Side-chain choices for a minibinder against an SRCR domain-containing protein

This site on a gammaproteobacterial SRCR domain-containing protein mixes aromatic rings with acidic and basic side chains, so a binder must cover greasy surface without stranding charges away from water. Structures and outcomes here come from prediction, not from measurement.

Target: MRYPDIEIYVKDVTFKQIEDWLKLHFKDVERKHIETKKSEARSHWLVDGSEVIGFGNAIGKYSSIWFKQNNSPWDTDLDCAHVACKELTTQVRCSNSSWEEGQGPESQWWRVVDGEEDMLIEWPEG

Starting 66-residue minibinder: HLTATEIAQIIAEETVKLIRNPEEFLDKFAEFRDKYSTKLAEKFHLHLSKLYRKKVNEEEAERLSQ

Folding the sequences together gives this model.
Amino acid sequence: MRYPDIEIYVKDVTFKQIEDWLKLHFKDVERKHIETKKSEARSHWLVDGSEVIGFGNAIGKYSSIWFKQNNSPWDTDLDCAHVACKELTTQVRCSNSSWEEGQGPESQWWRVVDGEEDMLIEWPEG
Amino acid sequence: HLTATEIAQIIAEETVKLIRNPEEFLDKFAEFRDKYSTKLAEKFHLHLSKLYRKKVNEEEAERLSQ
Repeated sequence: MRYPDIEIYVKDVTFKQIEDWLKLHFKDVERKHIETKKSEARSHWLVDGSEVIGFGNAIGKYSSIWFKQNNSPWDTDLDCAHVACKELTTQVRCSNSSWEEGQGPESQWWRVVDGEEDMLIEWPEG
Repeated sequence: HLTATEIAQIIAEETVKLIRNPEEFLDKFAEFRDKYSTKLAEKFHLHLSKLYRKKVNEEEAERLSQ
């Protein structure tokens, strides 16, 4: 089932690394805005006409990447996470369900690391 | 009494009603991160993100159905 949007969380990557990664998968990557001030760290791109929005260090060392309209080659957050963990060489986390399936406060998250089996975790912990 | 998770969820549910665009969405993350403990801000972020994604997708689906 193809999700209408995709959101993943990537550990310890910069907006420049994310931008370079986007260029691997989209023909036209246009930087609209990058702000690097700590609490304001955010990024906006257009990728083949669709919006990608980043928020720096949203959860600890994880920055969010939100494909607001899913024009990507991936059907789900998890499909995207599998590619990202390999190509960005880092841990990636994403929700185990689409926005449509909506979950209570105990929603589980996928932990994705290249070379390891996918693992459901509670996030943030505690 | 409410847990930190329940508090974060309640605040996120009220906050999402005020968000009109992605920039305001990001502003609320930044504001909450500066104002509250790290643990509470992280729970708020994940709740607000899920709620806003749902709101945006529901609004788009409703628009297309009219």

Each variant is made from the incumbent, the best design so far. All changes are to binder residues.

1. Q: Arg33 in helix 2 touches target Ser39, Phe55 and the Gly56–Asn57 backbone; Leu46 in helix 3 nestles among target Tyr9, Ile59, Trp109, Trp123 and Pro124. Does Arg33Lys/Leu46Glu hold the target more firmly? A: No, far less firmly, by prediction. No reliable pose emerges, plausibly because burying glutamate among nonpolar groups is costly.

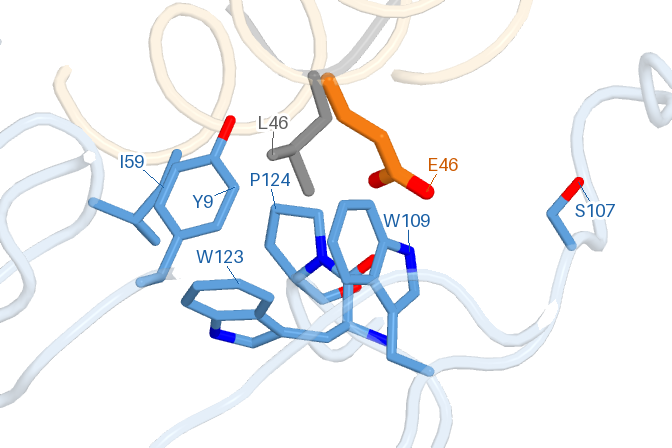
Leu46Glu overlaid on the earlier pose, old side chain gray and new orange, with target residues including Tyr9 and Trp109 in blue. Dashes in these pictures mark polar contacts in a single prediction; the text counts only contacts that most of the models share.

2. Q: In helix 2, Phe25 rests on target Trp66 and Phe29 on target Phe55. If the incumbent acquires Phe25Tyr/Phe29Leu, which way does binding move? A: Sharply upward, as modelled, and this becomes the incumbent. Both contacts persist, while target Tyr9 switches its hydrogen bond from binder His45 to Ser49. The helix may settle better, but the contacts hardly explain so large a gain.

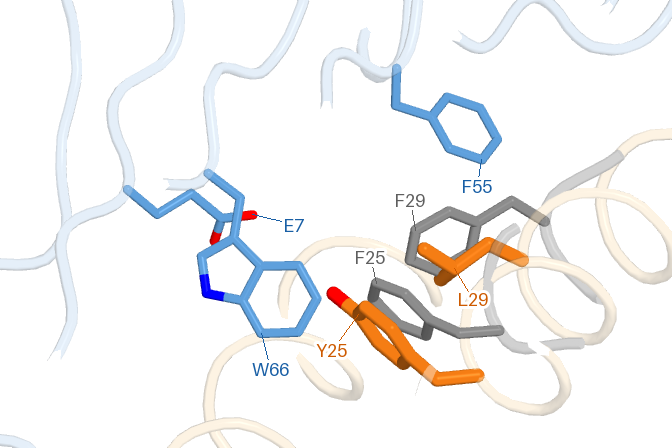
Phe25Tyr/Phe29Leu with target Glu7, Phe55 and Trp66.

3. Q: Asp27 in helix 2 forms a salt bridge with target Arg42, as Arg53 in helix 3 does with target Asp5 and Asp77. Is binding gained or reduced with Asp27Tyr/Arg53Leu? A: Predicted binding is greatly reduced. The binder's placement becomes uncertain, probably because neither replacement can pair with a charge.

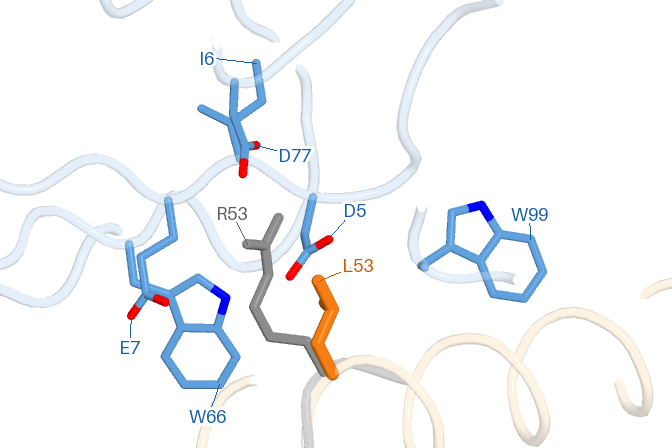
Arg53Leu overlaid on the earlier pose, with target Asp5, Glu7 and Asp77.

4. Q: Arg33 now hydrogen-bonds to the target's Asn57–Ala58 backbone; Glu42 in helix 3 touches target Ile59 and bonds to the Gly60 backbone. Is binding worse or better with Arg33Trp/Glu42Trp? A: Far worse, as computed. Trp33 meets target Ala58, and Trp42 covers target Ile59, Gly60 and Pro124, apparently a poor exchange for the backbone hydrogen bonds.

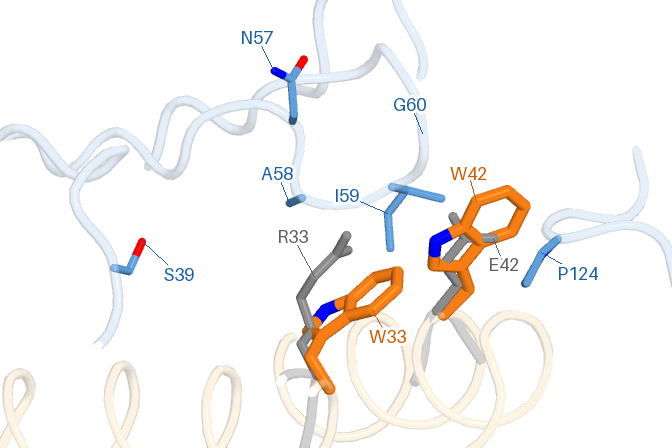
Arg33Trp/Glu42Trp with target Ala58, Ile59, Gly60 and Pro124.

5. Q: Leu29 leans on target Phe55, and Arg53 pairs with the target's aspartates. Does Leu29Trp/Arg53His leave the target more firmly bound? A: No, the predicted hold is much weaker. No dependable complex results; tryptophan may crowd the interface, and histidine lacks arginine's reach and steady charge.

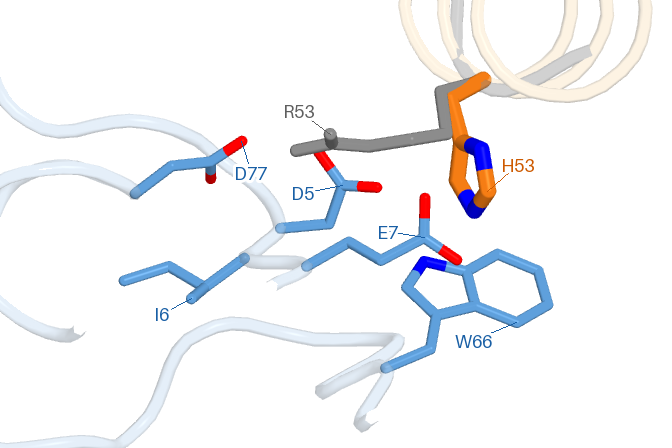
Arg53His overlaid on the earlier pose, with target Asp5, Glu7 and Asp77.

6. Q: Leu46 occupies the hydrophobic patch around target Trp109, while Arg53 faces the target's acids. Where would Leu46Phe/Arg53Met take binding? A: Steeply downward, the prediction says. The pose is unresolved. Methionine offers length without charge, and phenylalanine may be too bulky.

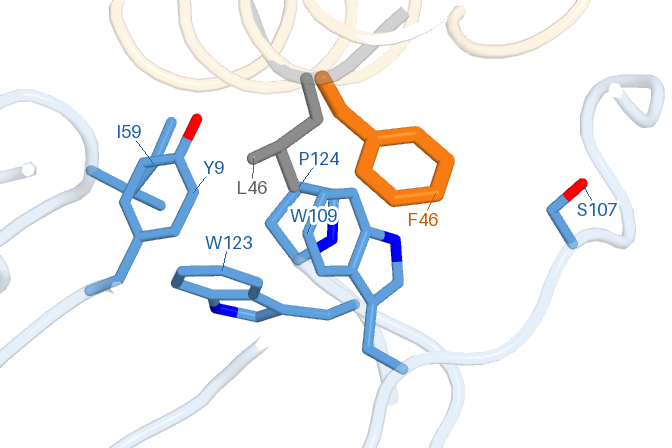
Leu46Phe overlaid on the earlier pose, with target Tyr9, Ile59 and Trp109.

7. Q: Starting from those same hydrophobic and charged contacts, is binding gained or reduced with Leu46Val/Arg53His? A: Heavily reduced, as modelled. No convincing arrangement appears. Lost salt bridges are a likely cause, though this pair cannot separate the two changes.

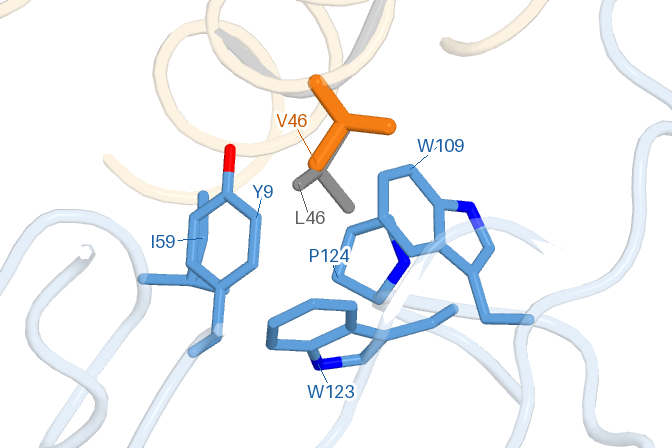
Leu46Val overlaid on the earlier pose, with target Ile59, Trp109 and Pro124.

8. Q: Leu46 touches target Tyr9 within that patch, and Ser49, a turn along helix 3, hydrogen-bonds to the same tyrosine. Is binding worse or better with Leu46Asn/Ser49Val? A: It is predicted to be far worse. Docking is uncertain, perhaps because asparagine puts a polar amide in greasy surroundings while valine removes a hydroxyl.

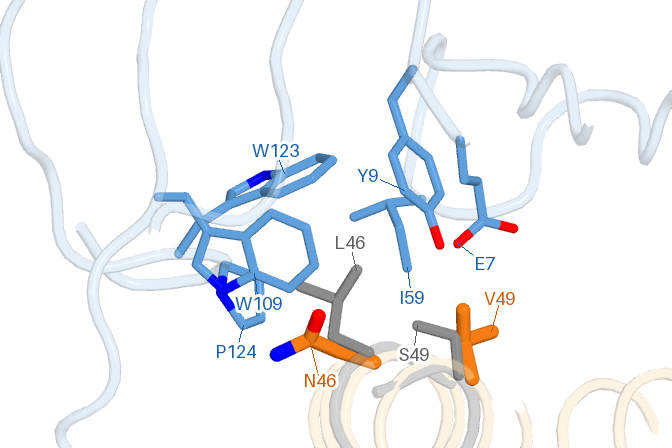
Leu46Asn/Ser49Val overlaid on the earlier pose, with target Glu7, Tyr9 and Trp109.

9. Q: Tyr25 and helix 3's Tyr52 both lie against target Trp66. I'm curious: does Tyr25Arg/Tyr52Leu grip more firmly than the incumbent? A: No, less firmly, by computation. Arg25 keeps that contact and adds a salt bridge to target Glu7, but Leu52 has no lasting partner. Reduced aromatic packing may outweigh the new charge pairing.

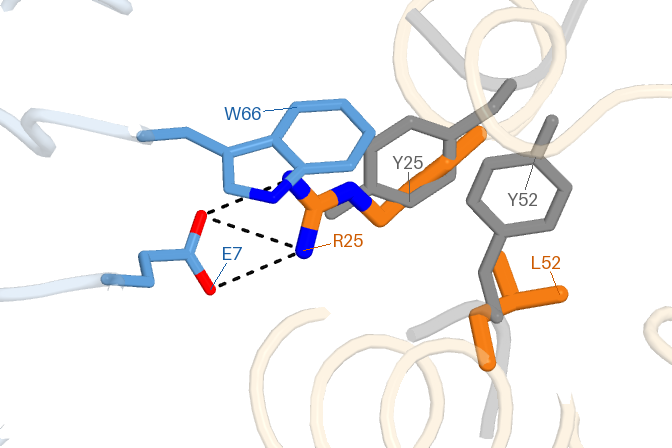
Tyr25Arg/Tyr52Leu with target Glu7 and Trp66.

10. Q: Asp27 pairs with target Arg42, and Tyr52 touches target Trp66. Supposing the incumbent takes on Asp27His/Tyr52Phe, how does binding move? A: Downward, in the prediction. Phe52 retains the ring contact while His27 disengages, so the missing salt bridge seems the likelier cause.

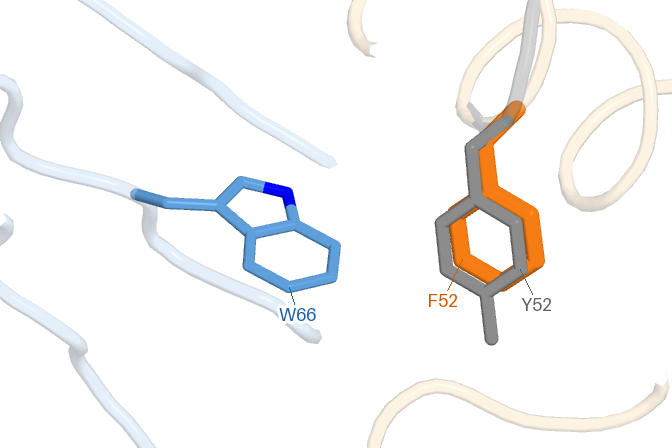
Tyr52Phe with target Trp66.

11. Q: Thr5 in helix 1 has no consistent target contact, whereas Arg53 engages target Asp5, Glu7 and Asp77. Is binding gained or reduced with Thr5Asp/Arg53Tyr? A: Computed binding is severely reduced. No trustworthy pose remains, presumably because tyrosine cannot balance the clustered acids, though the added aspartate may contribute.

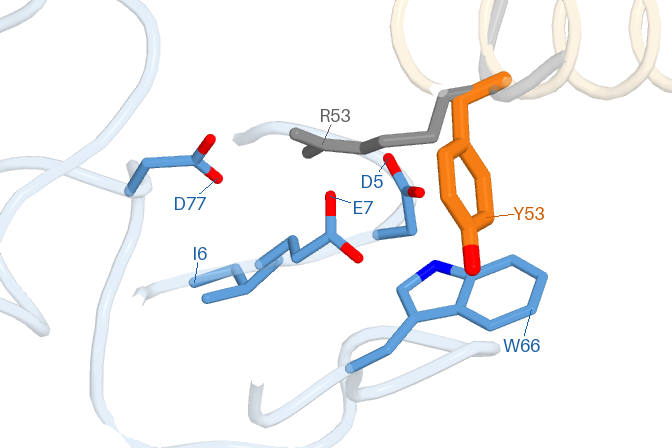
Arg53Tyr overlaid on the earlier pose, with target Asp5, Glu7 and Asp77.

12. Q: In helix 3, Lys39 grazes target Glu125; Asn57 touches target Pro4 and Trp99 and hydrogen-bonds to target Asp5. Is binding worse or better with Lys39Arg/Asn57Met? A: Worse, as modelled. Arg39 bonds to the target's Glu125 backbone, and Met57 keeps the packing but forfeits the hydrogen bond, which may matter more.

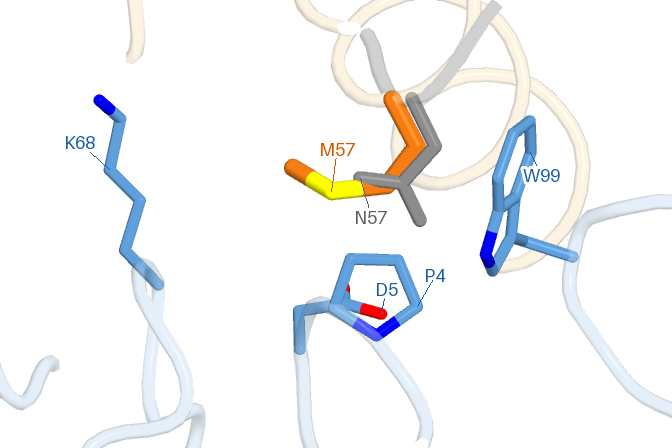
Asn57Met with target Pro4, Asp5 and Trp99.

13. Q: Glu13 in helix 1 makes no sustained contact, while His45 in helix 3 fits against target Phe55, Ala58 and Ile59. Is the target held more firmly with Glu13Lys/His45Phe? A: No, it is expected to be held far less firmly. The binder finds no clear position, suggesting that histidine's size or polarity matters, although the charge reversal could also hurt.

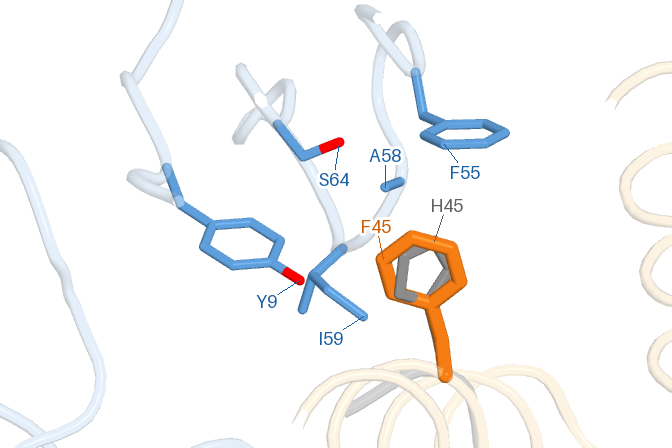
His45Phe with target Tyr9, Phe55 and Ile59.

14. Q: Glu42 bonds to the target's Gly60 backbone, and Arg53 bridges the target's aspartates. In which direction would Glu42Met/Arg53Tyr send binding? A: Far downward, by prediction. The complex is poorly defined, plausibly because two polar anchors disappear together.

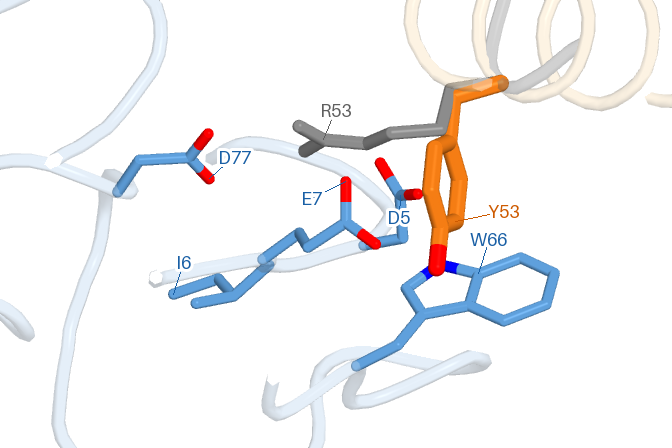
Arg53Tyr overlaid on the earlier pose, with target Asp5, Trp66 and Asp77.

15. Q: Leu46 sits against target Trp109 and Trp123, and Arg53 against the target's acids. Is binding gained or reduced with Leu46Trp/Arg53His? A: Modelled binding is sharply reduced. Without a credible pose, crowding by tryptophan and loss of charge both remain possible reasons.

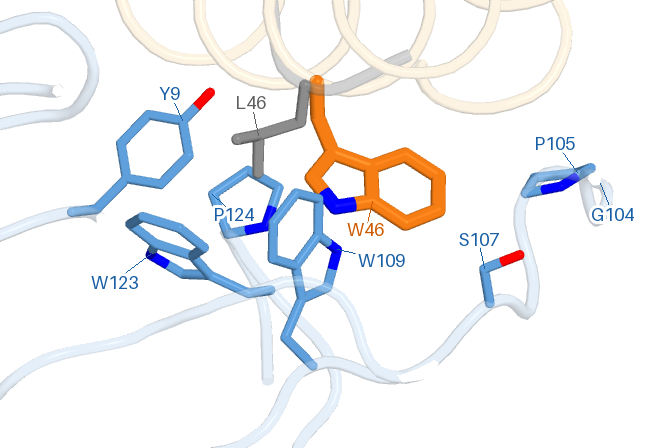
Leu46Trp overlaid on the earlier pose, with target Pro105, Trp109 and Trp123.

16. Q: His45 tucks against target Phe55, Ala58 and Ile59; Glu58, farther along helix 3, only brushes target Trp99. Is binding worse or better with His45Arg/Glu58Val? A: Much worse, as computed. No settled placement emerges, perhaps because long, charged arginine fits histidine's niche badly.

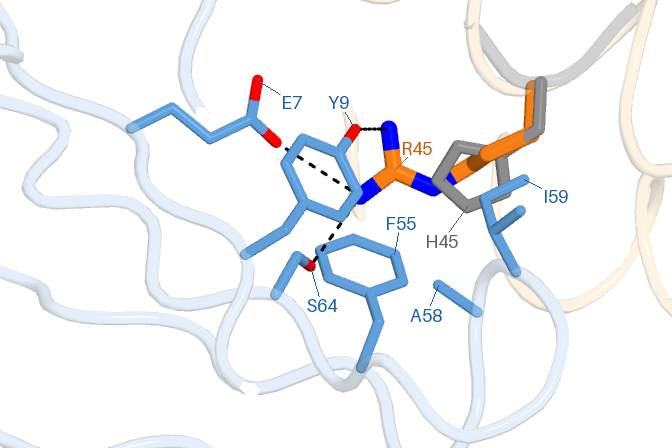
His45Arg with target Glu7, Tyr9 and Phe55.

17. Q: Arg33 bonds to the target's Asn57–Ala58 backbone, and Leu46 contacts target Tyr9, Ile59, Trp109, Trp123 and Pro124. Does Arg33Met/Leu46Val leave the target bound more firmly? A: Yes, more firmly in the prediction, and it becomes the incumbent. Met33 lies on target Phe55, Val46 meets target Pro105, Trp109 and Pro124, and binder Thr5 gains a hydrogen bond to target Glu106. The binder may reseat favorably, but neither change alone can take the credit.

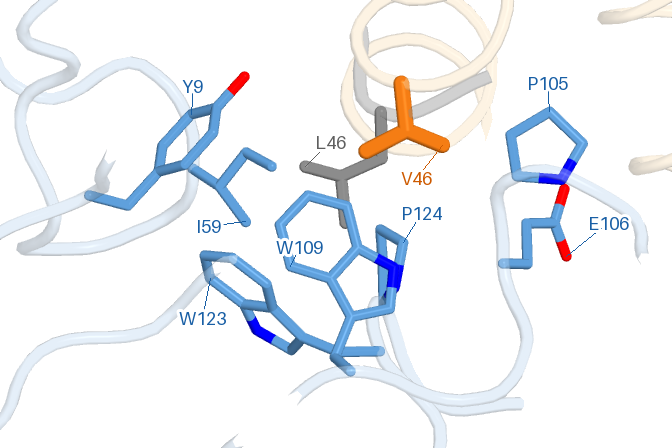
Leu46Val with target Pro105, Trp109 and Pro124.

The best design overall carries Phe25Tyr/Phe29Leu/Arg33Met/Leu46Val. Its interface is confidently modelled, and its predicted binding is far better than the start's.

Final sequence: HLTATEIAQIIAEETVKLIRNPEEYLDKLAEFMDKYSTKLAEKFHVHLSKLYRKKVNEEEAERLSQ

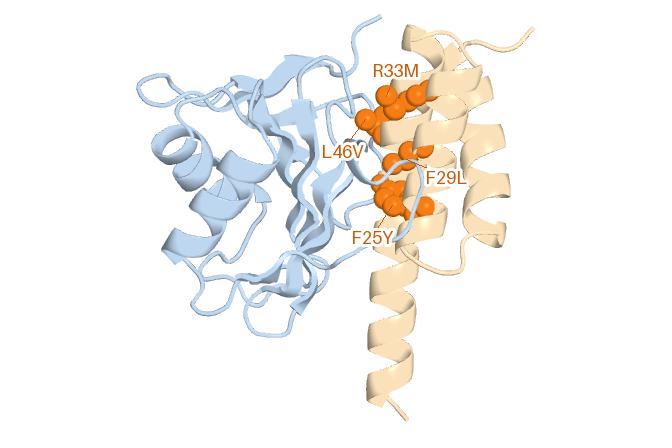
The final complex, target pale blue and binder pale orange, with side chains that differ from the start as orange spheres.

On helix 3, the predictions favor Arg53 facing target Asp5, Glu7 and Asp77. Every variant replacing it fares far worse, though always alongside a second change. Position 46 suits a modest aliphatic side chain, valine or leucine; variants with polar or aromatic residues there do poorly. The predictions also favor keeping Glu42, His45, Ser49 and Asn57, which in the final model hydrogen-bond to the target's Gly60 backbone, Tyr9, Glu7 and Asp5, respectively.

On helix 2, they favor nonpolar Leu26, Leu29 and Met33 around target Phe55, acidic Glu23 and Asp27 opposite target Arg42, and aromatic Tyr25 joining helix 3's Tyr52 at target Trp66. As far as paired changes can tell, they argue against tryptophan at binder positions 29, 33, 42 and 46, and against giving up the salt bridges at 27 and 53.